Editing a minibinder against a Holdemanella biformis phosphatase

A phenylalanine stood out on one helix of the target, a HAD family phosphatase from Holdemanella biformis. It offered an aromatic surface amid mostly charged neighbours, and both interface helices of the 68-residue starting minibinder leaned on it. All structures and binding changes described here were computed, not observed in an experiment.

Target sequence: MKGVIFDFDGVIFDSEVIYLESLLQYLESIGVHSTMSEVQYLIGMRMQEICVALQKQFNLYNHSLDELRFGQYEYFDRLMESSDIQAMPGLSDFLARCKEKNMTIAVASSSGEEYIVDLLKRFNVYEYFHHIVSGSCVEHGKPQPDIFLYALNKMGLNKEDVMIIEDSVNGIKAGIASGMYTIGFKGSKIIQDTSQANIEVHAFSEIAL

Starting binder: MNEFLDELEEIFKEAFIALLKILRIIREEFSGSSDLEPVNKFLDKAEDGARRMWKAFRRLVKELKEEQ

This is the structural model for those sequences.
């Protein structure tokens, strides 16, 4: 292997658990008492759809969709600012192993470039990454392979020499469709169906280089 | 000062919510067209920019209140 492409959310940073925690705090602030199990189904939905679902599930029609969107952003941002957030366990050691083997390292994520760069710097791992590919670089998002093929082209490597690390159904579909070896990562506290991957791992230490 | 800062913060919050509504309406009008991905990418950038401005303003208000 000469290259590795990371997804960001659920691989580099366990963002979904932070989102759900912040959602519960927001709901509490408006008088709604809920649990992780009652809201976990929202993972993977678009924010607009989430706001509609929240109105229906909790009878929040006295809050506009735009108020619900604002509140979720505010509570997520406050939690991110007030918490000692860290990268996914084992990431730094794995990146050091990749660097020791002179591998080209990229991130390919639907998330915005500024969000990715800010967090990579906050985690003190930014210097490991040769390429950062955001969703804005491609016309079609996951499950289409576009983002991974774009990253591969930037790396200047052959498909057979690159691995993809993904945690999501659509991300794994995109990886398989790209023709690169796709690892299903199950290290997030929010586990998705990774069964379509070439292999599944629970930690970065299980990945042979 | 705290009363003024509270009023200004509420006005900014209301302005941001109104902006989110505008962006949602535009996005809904162009939904269902495969040729409008650049519009959605632009709207995403606009929303992110506004979100960053709100965070910066909220931080400023917090700092000013702590100086008292």

That phenylalanine was target F70, flanked by D66, E67, R69, Y73 and E74. A script chose the edits, all in the binder, and each round was built on and compared with the running best.

Round 1 tried W54Y in helix 2, where the tryptophan lay against target F70 and E74 and hydrogen-bonded to E74. Predicted binding was essentially unchanged, and the edit was dropped. Tyrosine kept the F70 contact and the hydrogen bond, so a smaller aromatic ring with a donor group seemed sufficient, even though binder R58 let go of E74.

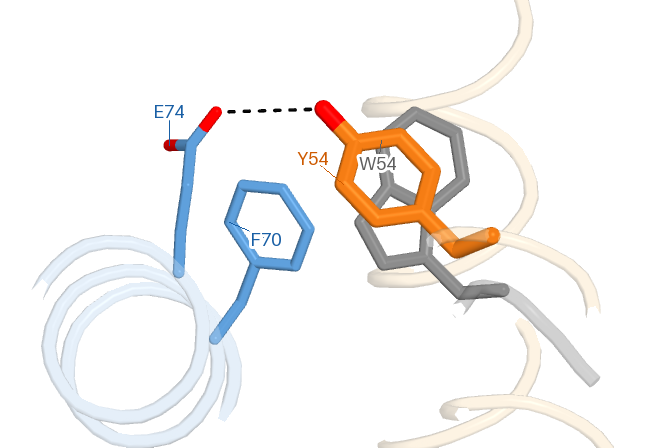
W54Y beside target F70 and E74, with the old side chain in gray, the new one in orange and target residues in blue. Only one of the repeated predictions is pictured each time, with dashes for its possible hydrogen bonds; the text counts only contacts that most of the models share.

Round 2 made R52N, replacing a helix 2 arginine that formed a salt bridge with target E114. This left predicted binding about the same, and R52 stayed. The shorter, neutral asparagine only grazed E114, which suggested that the bridge contributed little.

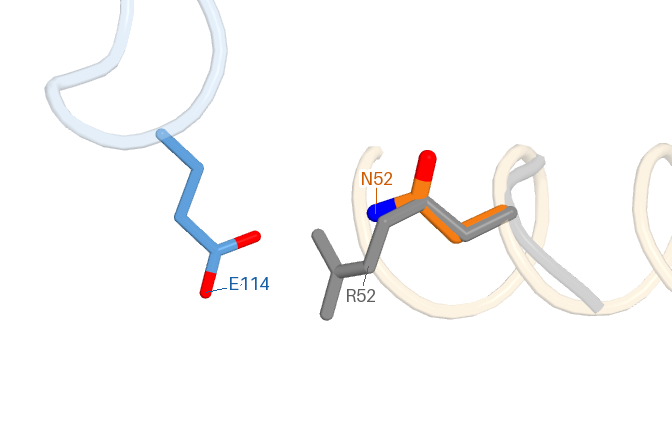
R52N with target E114.

Round 3 combined K13F+I17N in helix 1. The lysine had rested on target F70, and the isoleucine against D66, E67 and F70. Predicted binding was sharply reduced, and both edits were discarded. The binder could no longer be placed reliably, so there were no new contacts to read. Polar asparagine may have spoiled the nonpolar cover over F70, or the added ring may have crowded it, but the two effects could not be separated.

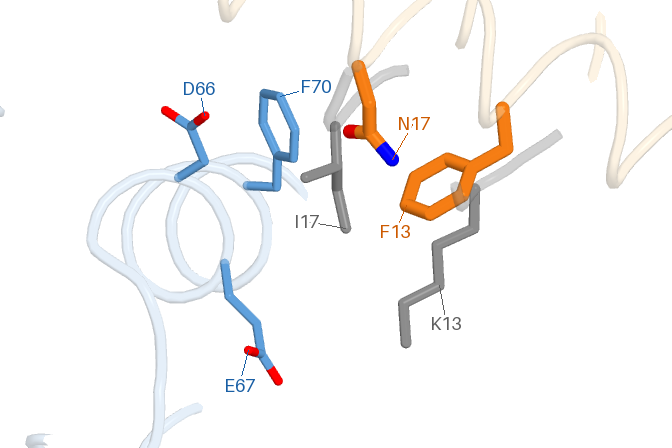
K13F+I17N with target D66, E67 and F70.

Round 4 tested R58M. This helix 2 arginine bridged to target E74 and E81 but also sat near the like charge of target R78. Predicted binding was roughly unchanged, so the arginine remained. Methionine made no lasting contact, and binder W54 lost its hydrogen bond to E74. Relief of the repulsion may have offset the lost attractions.

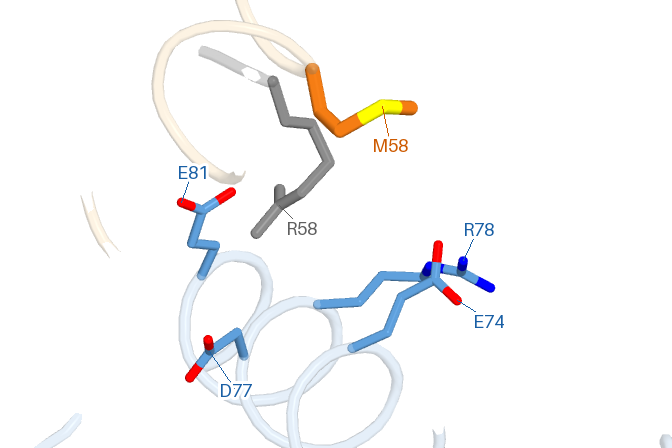
R58M with target E74, D77, R78 and E81.

Round 5 introduced E37I+K41Q in helix 2. The glutamate had only brushed target E139, and the lysine V138 and E139. Predicted binding improved, and this design became the running best. I37 settled against target C137, V138 and E139, and Q41 against S136. Binder D44 gained a hydrogen bond to target S136, binder D48 met target E114, and binder R52 bridged to target D118. Trading an acid near E139 for a nonpolar side chain plausibly let this stretch sit closer, though neither edit was tested alone.

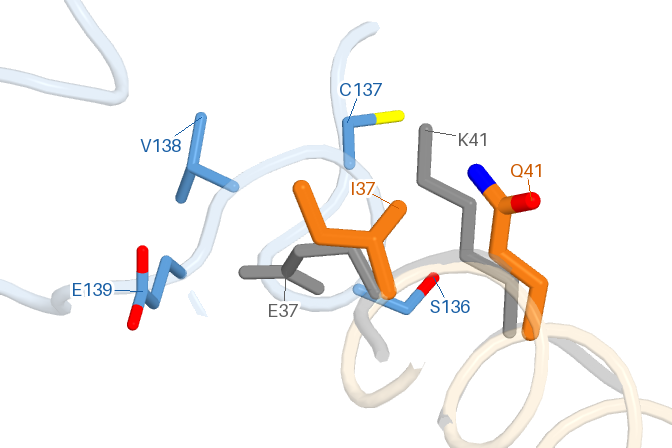
E37I+K41Q with target S136, C137, V138 and E139, the old binder overlaid on the new pose.

Round 6 made W54K, again replacing the ring that touched target F70 and hydrogen-bonded to E74. Predicted binding was reduced, and the tryptophan was retained. Lysine still reached F70 and formed a salt bridge with E74. Since tyrosine had been tolerated, the likely shortfall was the broad aromatic face, which a flexible charged chain could not supply.

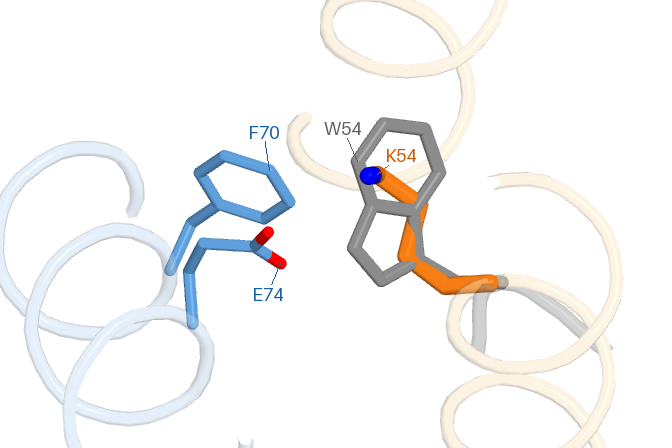
W54K with target F70 and E74.

Round 7 tried F16I, at a helix 1 residue lying against target F70. With predicted binding effectively unchanged, the edit was not adopted. Isoleucine also met F70, so nonpolar bulk appeared to be enough here, although binder L20, R24 and R52 each gave up some contact.

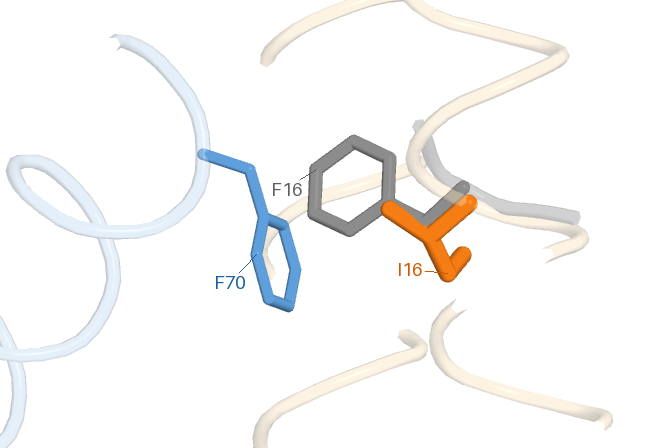
F16I with target F70.

Round 8 put K13P into helix 1, where the lysine leaned on target F70. A large reduction in predicted binding followed, and K13 stayed. Proline still touched F70, while binder L20 gained a backbone hydrogen bond with target R69 and binder R24 left target Q48. Proline lacks the amide hydrogen a helix needs, so distortion of helix 1 was a likelier cause than the local contact.

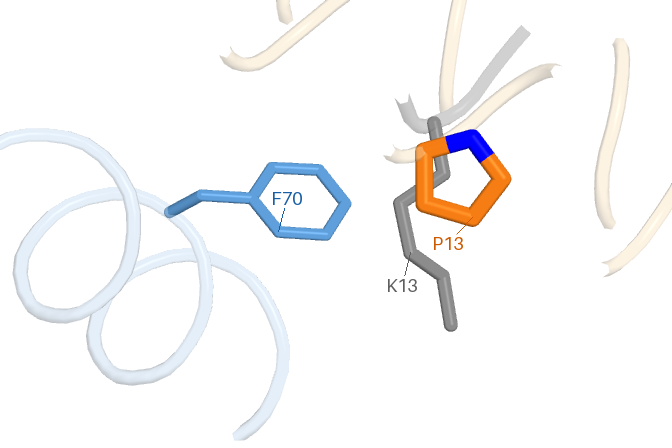
K13P with target F70.

Round 9 tested R24A. The arginine, further along helix 1, lay against target Q48 and formed a salt bridge with D66. Predicted binding was greatly reduced, and the edit was rejected. Alanine held no stable contact, and packing was also lost between binder L20 and target R69 and between binder E47 and target Y73. The long, positive side chain probably anchored this end of the interface.

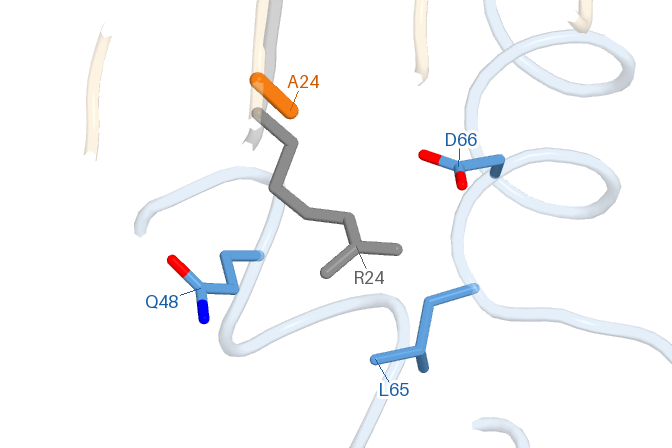
R24A with target Q48, L65 and D66.

Round 10 paired R24D+Q41R, changing the arginine that met target Q48 and D66 and the glutamine beside target S136. The pair strongly reduced predicted binding and was set aside. D24 bridged to target R69 instead, and R41 stayed against S136, while binder L20 came off target F70 and binder I37 off target C137. Given round 9, losing the D66 bridge could have accounted for the drop, but a share from Q41R could not be excluded.

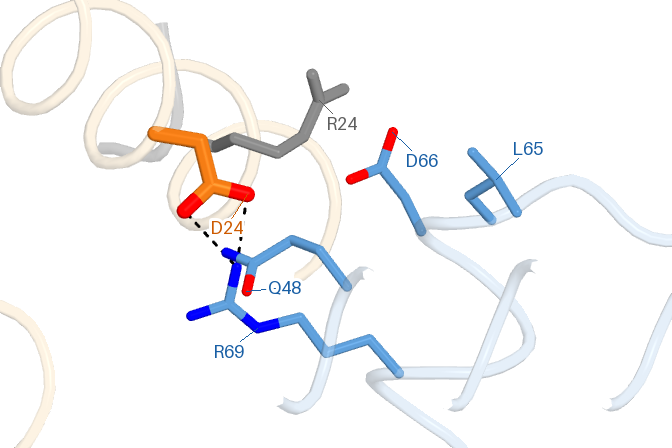
R24D with target Q48, L65, D66 and R69.

Round 11 made A46V, at a helix 2 position with no persistent target contact. Predicted binding was improved, and the edit joined the running best. Valine made no persistent contact either, so the interface did not explain the gain. Better packing within the binder was one possibility.

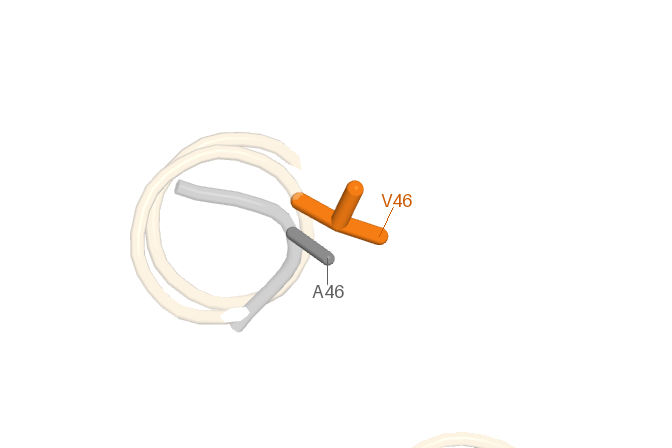
A46V, with no target residue near enough to be drawn.

Round 12 combined I37Y+R51E in helix 2. The isoleucine touched target C137 and V138, and the arginine lay against Y73 while bridging to D77. Predicted binding was reduced by a wide margin, and neither edit was kept. Y37 held the same contacts, reached E139 and hydrogen-bonded to the C137 backbone, but binder Q41 left target S136. E51 still touched Y73 but had no bridge to D77, and binder E47 lost hold of Y73. An acid facing D77 was a plausible cause, though the bulkier tyrosine may also have interfered.

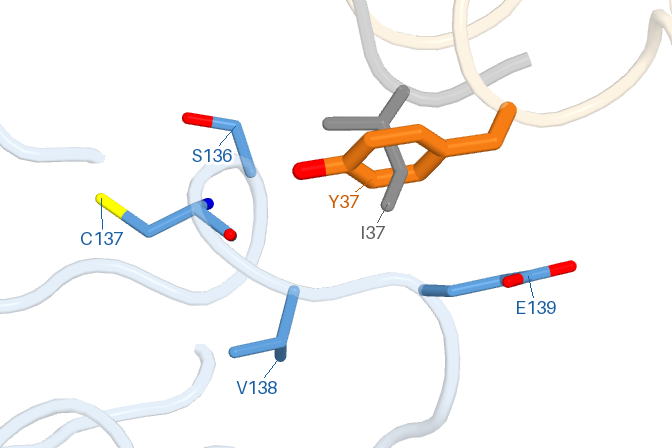
I37Y with target S136, C137, V138 and E139.

Round 13 tried A15G+W54Y. The helix 1 alanine had no regular target partner, while the tryptophan met target F70 and E74. Predicted binding came out nearly unchanged, and the running best stood. Glycine stayed clear of the target, and tyrosine again kept the F70 contact and E74 hydrogen bond, consistent with round 1. Any cost from glycine's flexibility was not apparent.

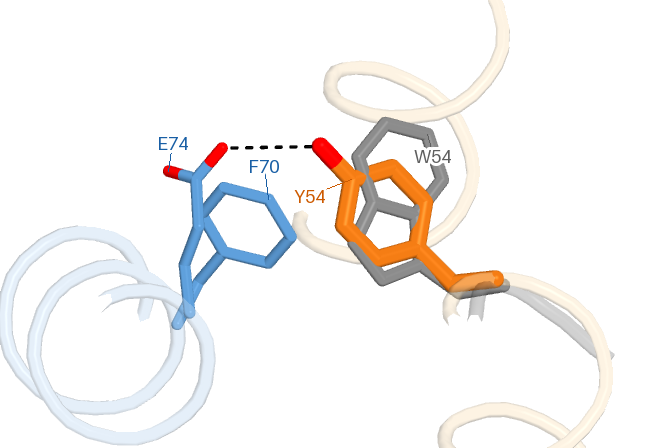
W54Y with target F70 and E74.

Round 14 made K55R, at a helix 2 lysine resting against target D77. Predicted binding was virtually unchanged, so the lysine stayed. Arginine added a salt bridge with D77. That acid was already paired with binder R51, which may explain why another partner brought no clear benefit.

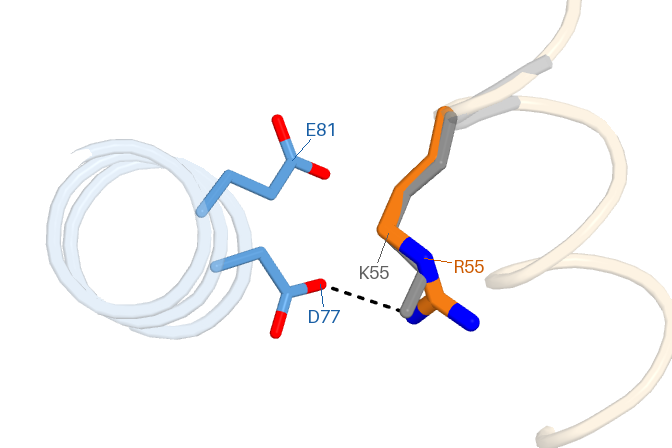
K55R with target D77 and E81.

Round 15 tested R51L, replacing the arginine that lay along target Y73 and bridged to D77. This reduced predicted binding, and R51 was kept. Leucine preserved the Y73 contact but not the bridge. As in round 12, binder E47 lost its hydrogen bond and packing with Y73, while binder K55 now hydrogen-bonded to that tyrosine. The arginine thus seemed both to satisfy D77 and to help position E47.

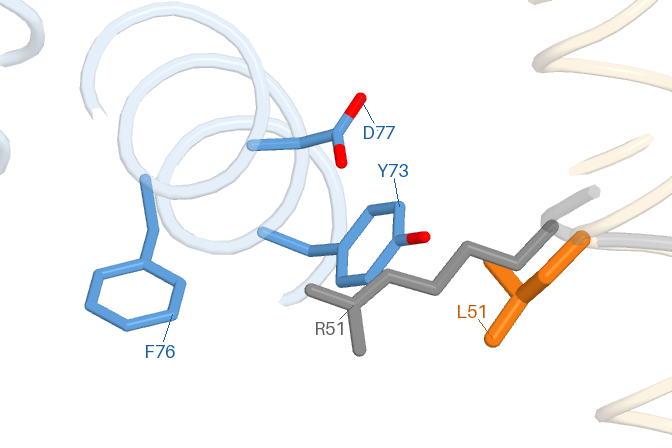
R51L with target Y73, F76 and D77.

Round 16 tried R59K, where the helix 2 arginine formed a salt bridge with target E81. The swap left predicted binding more or less unchanged and was not carried forward. Lysine made no consistent contact, suggesting that this outlying bridge was dispensable.

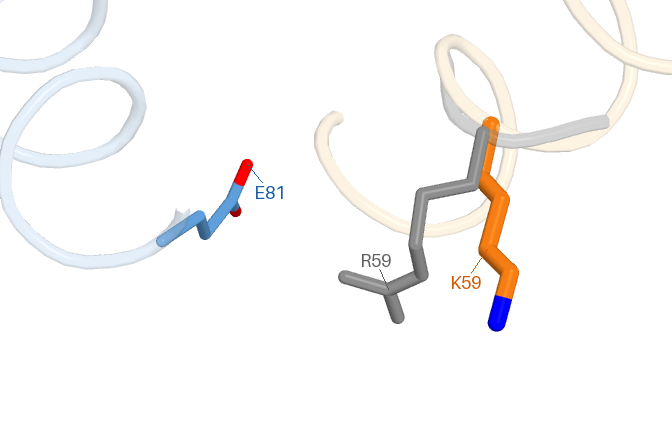
R59K with target E81.

The best design overall came from round 11 and carried E37I+K41Q+A46V. Its predicted binding was improved over the start, and its interface was modelled with confidence.

Final binder: MNEFLDELEEIFKEAFIALLKILRIIREEFSGSSDLIPVNQFLDKVEDGARRMWKAFRRLVKELKEEQ

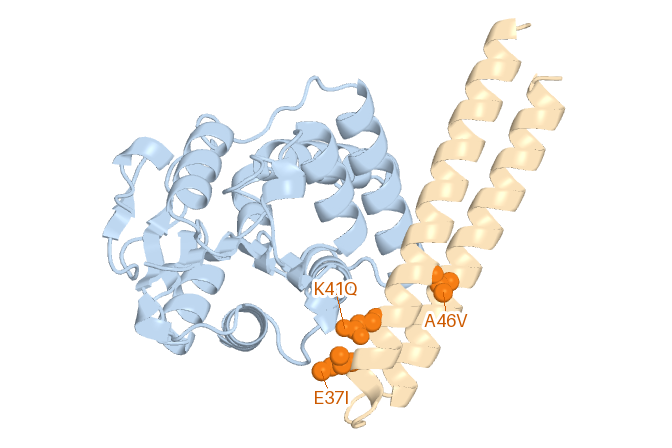
The final complex, with the target in pale blue, the binder in pale orange and side chains that differ from the start as orange spheres.

The predictions favored a binder that covered target F70 with nonpolar surface from K13, F16, I17, L20 and W54. Position 54 preferred tryptophan or tyrosine, whereas position 16 accepted isoleucine as well as phenylalanine. On either side, they favored arginine at binder 24 facing target D66 and at binder 51 facing target Y73 and D77, with binder E47 meeting target R69 and Y73. Binder I37 and Q41, as a pair, suited target S136 to V138, and valine was preferred to alanine at binder 46, away from the interface.

The salt bridges from binder positions 52, 58 and 59 each appeared optional, and an extra one at 55 added little. The predictions argued against proline at 13, lysine at 54, and removing the arginine at 24 or 51, and against the pairs K13F+I17N, R24D+Q41R and I37Y+R51E, even where these offered a new salt bridge or hydrogen bond.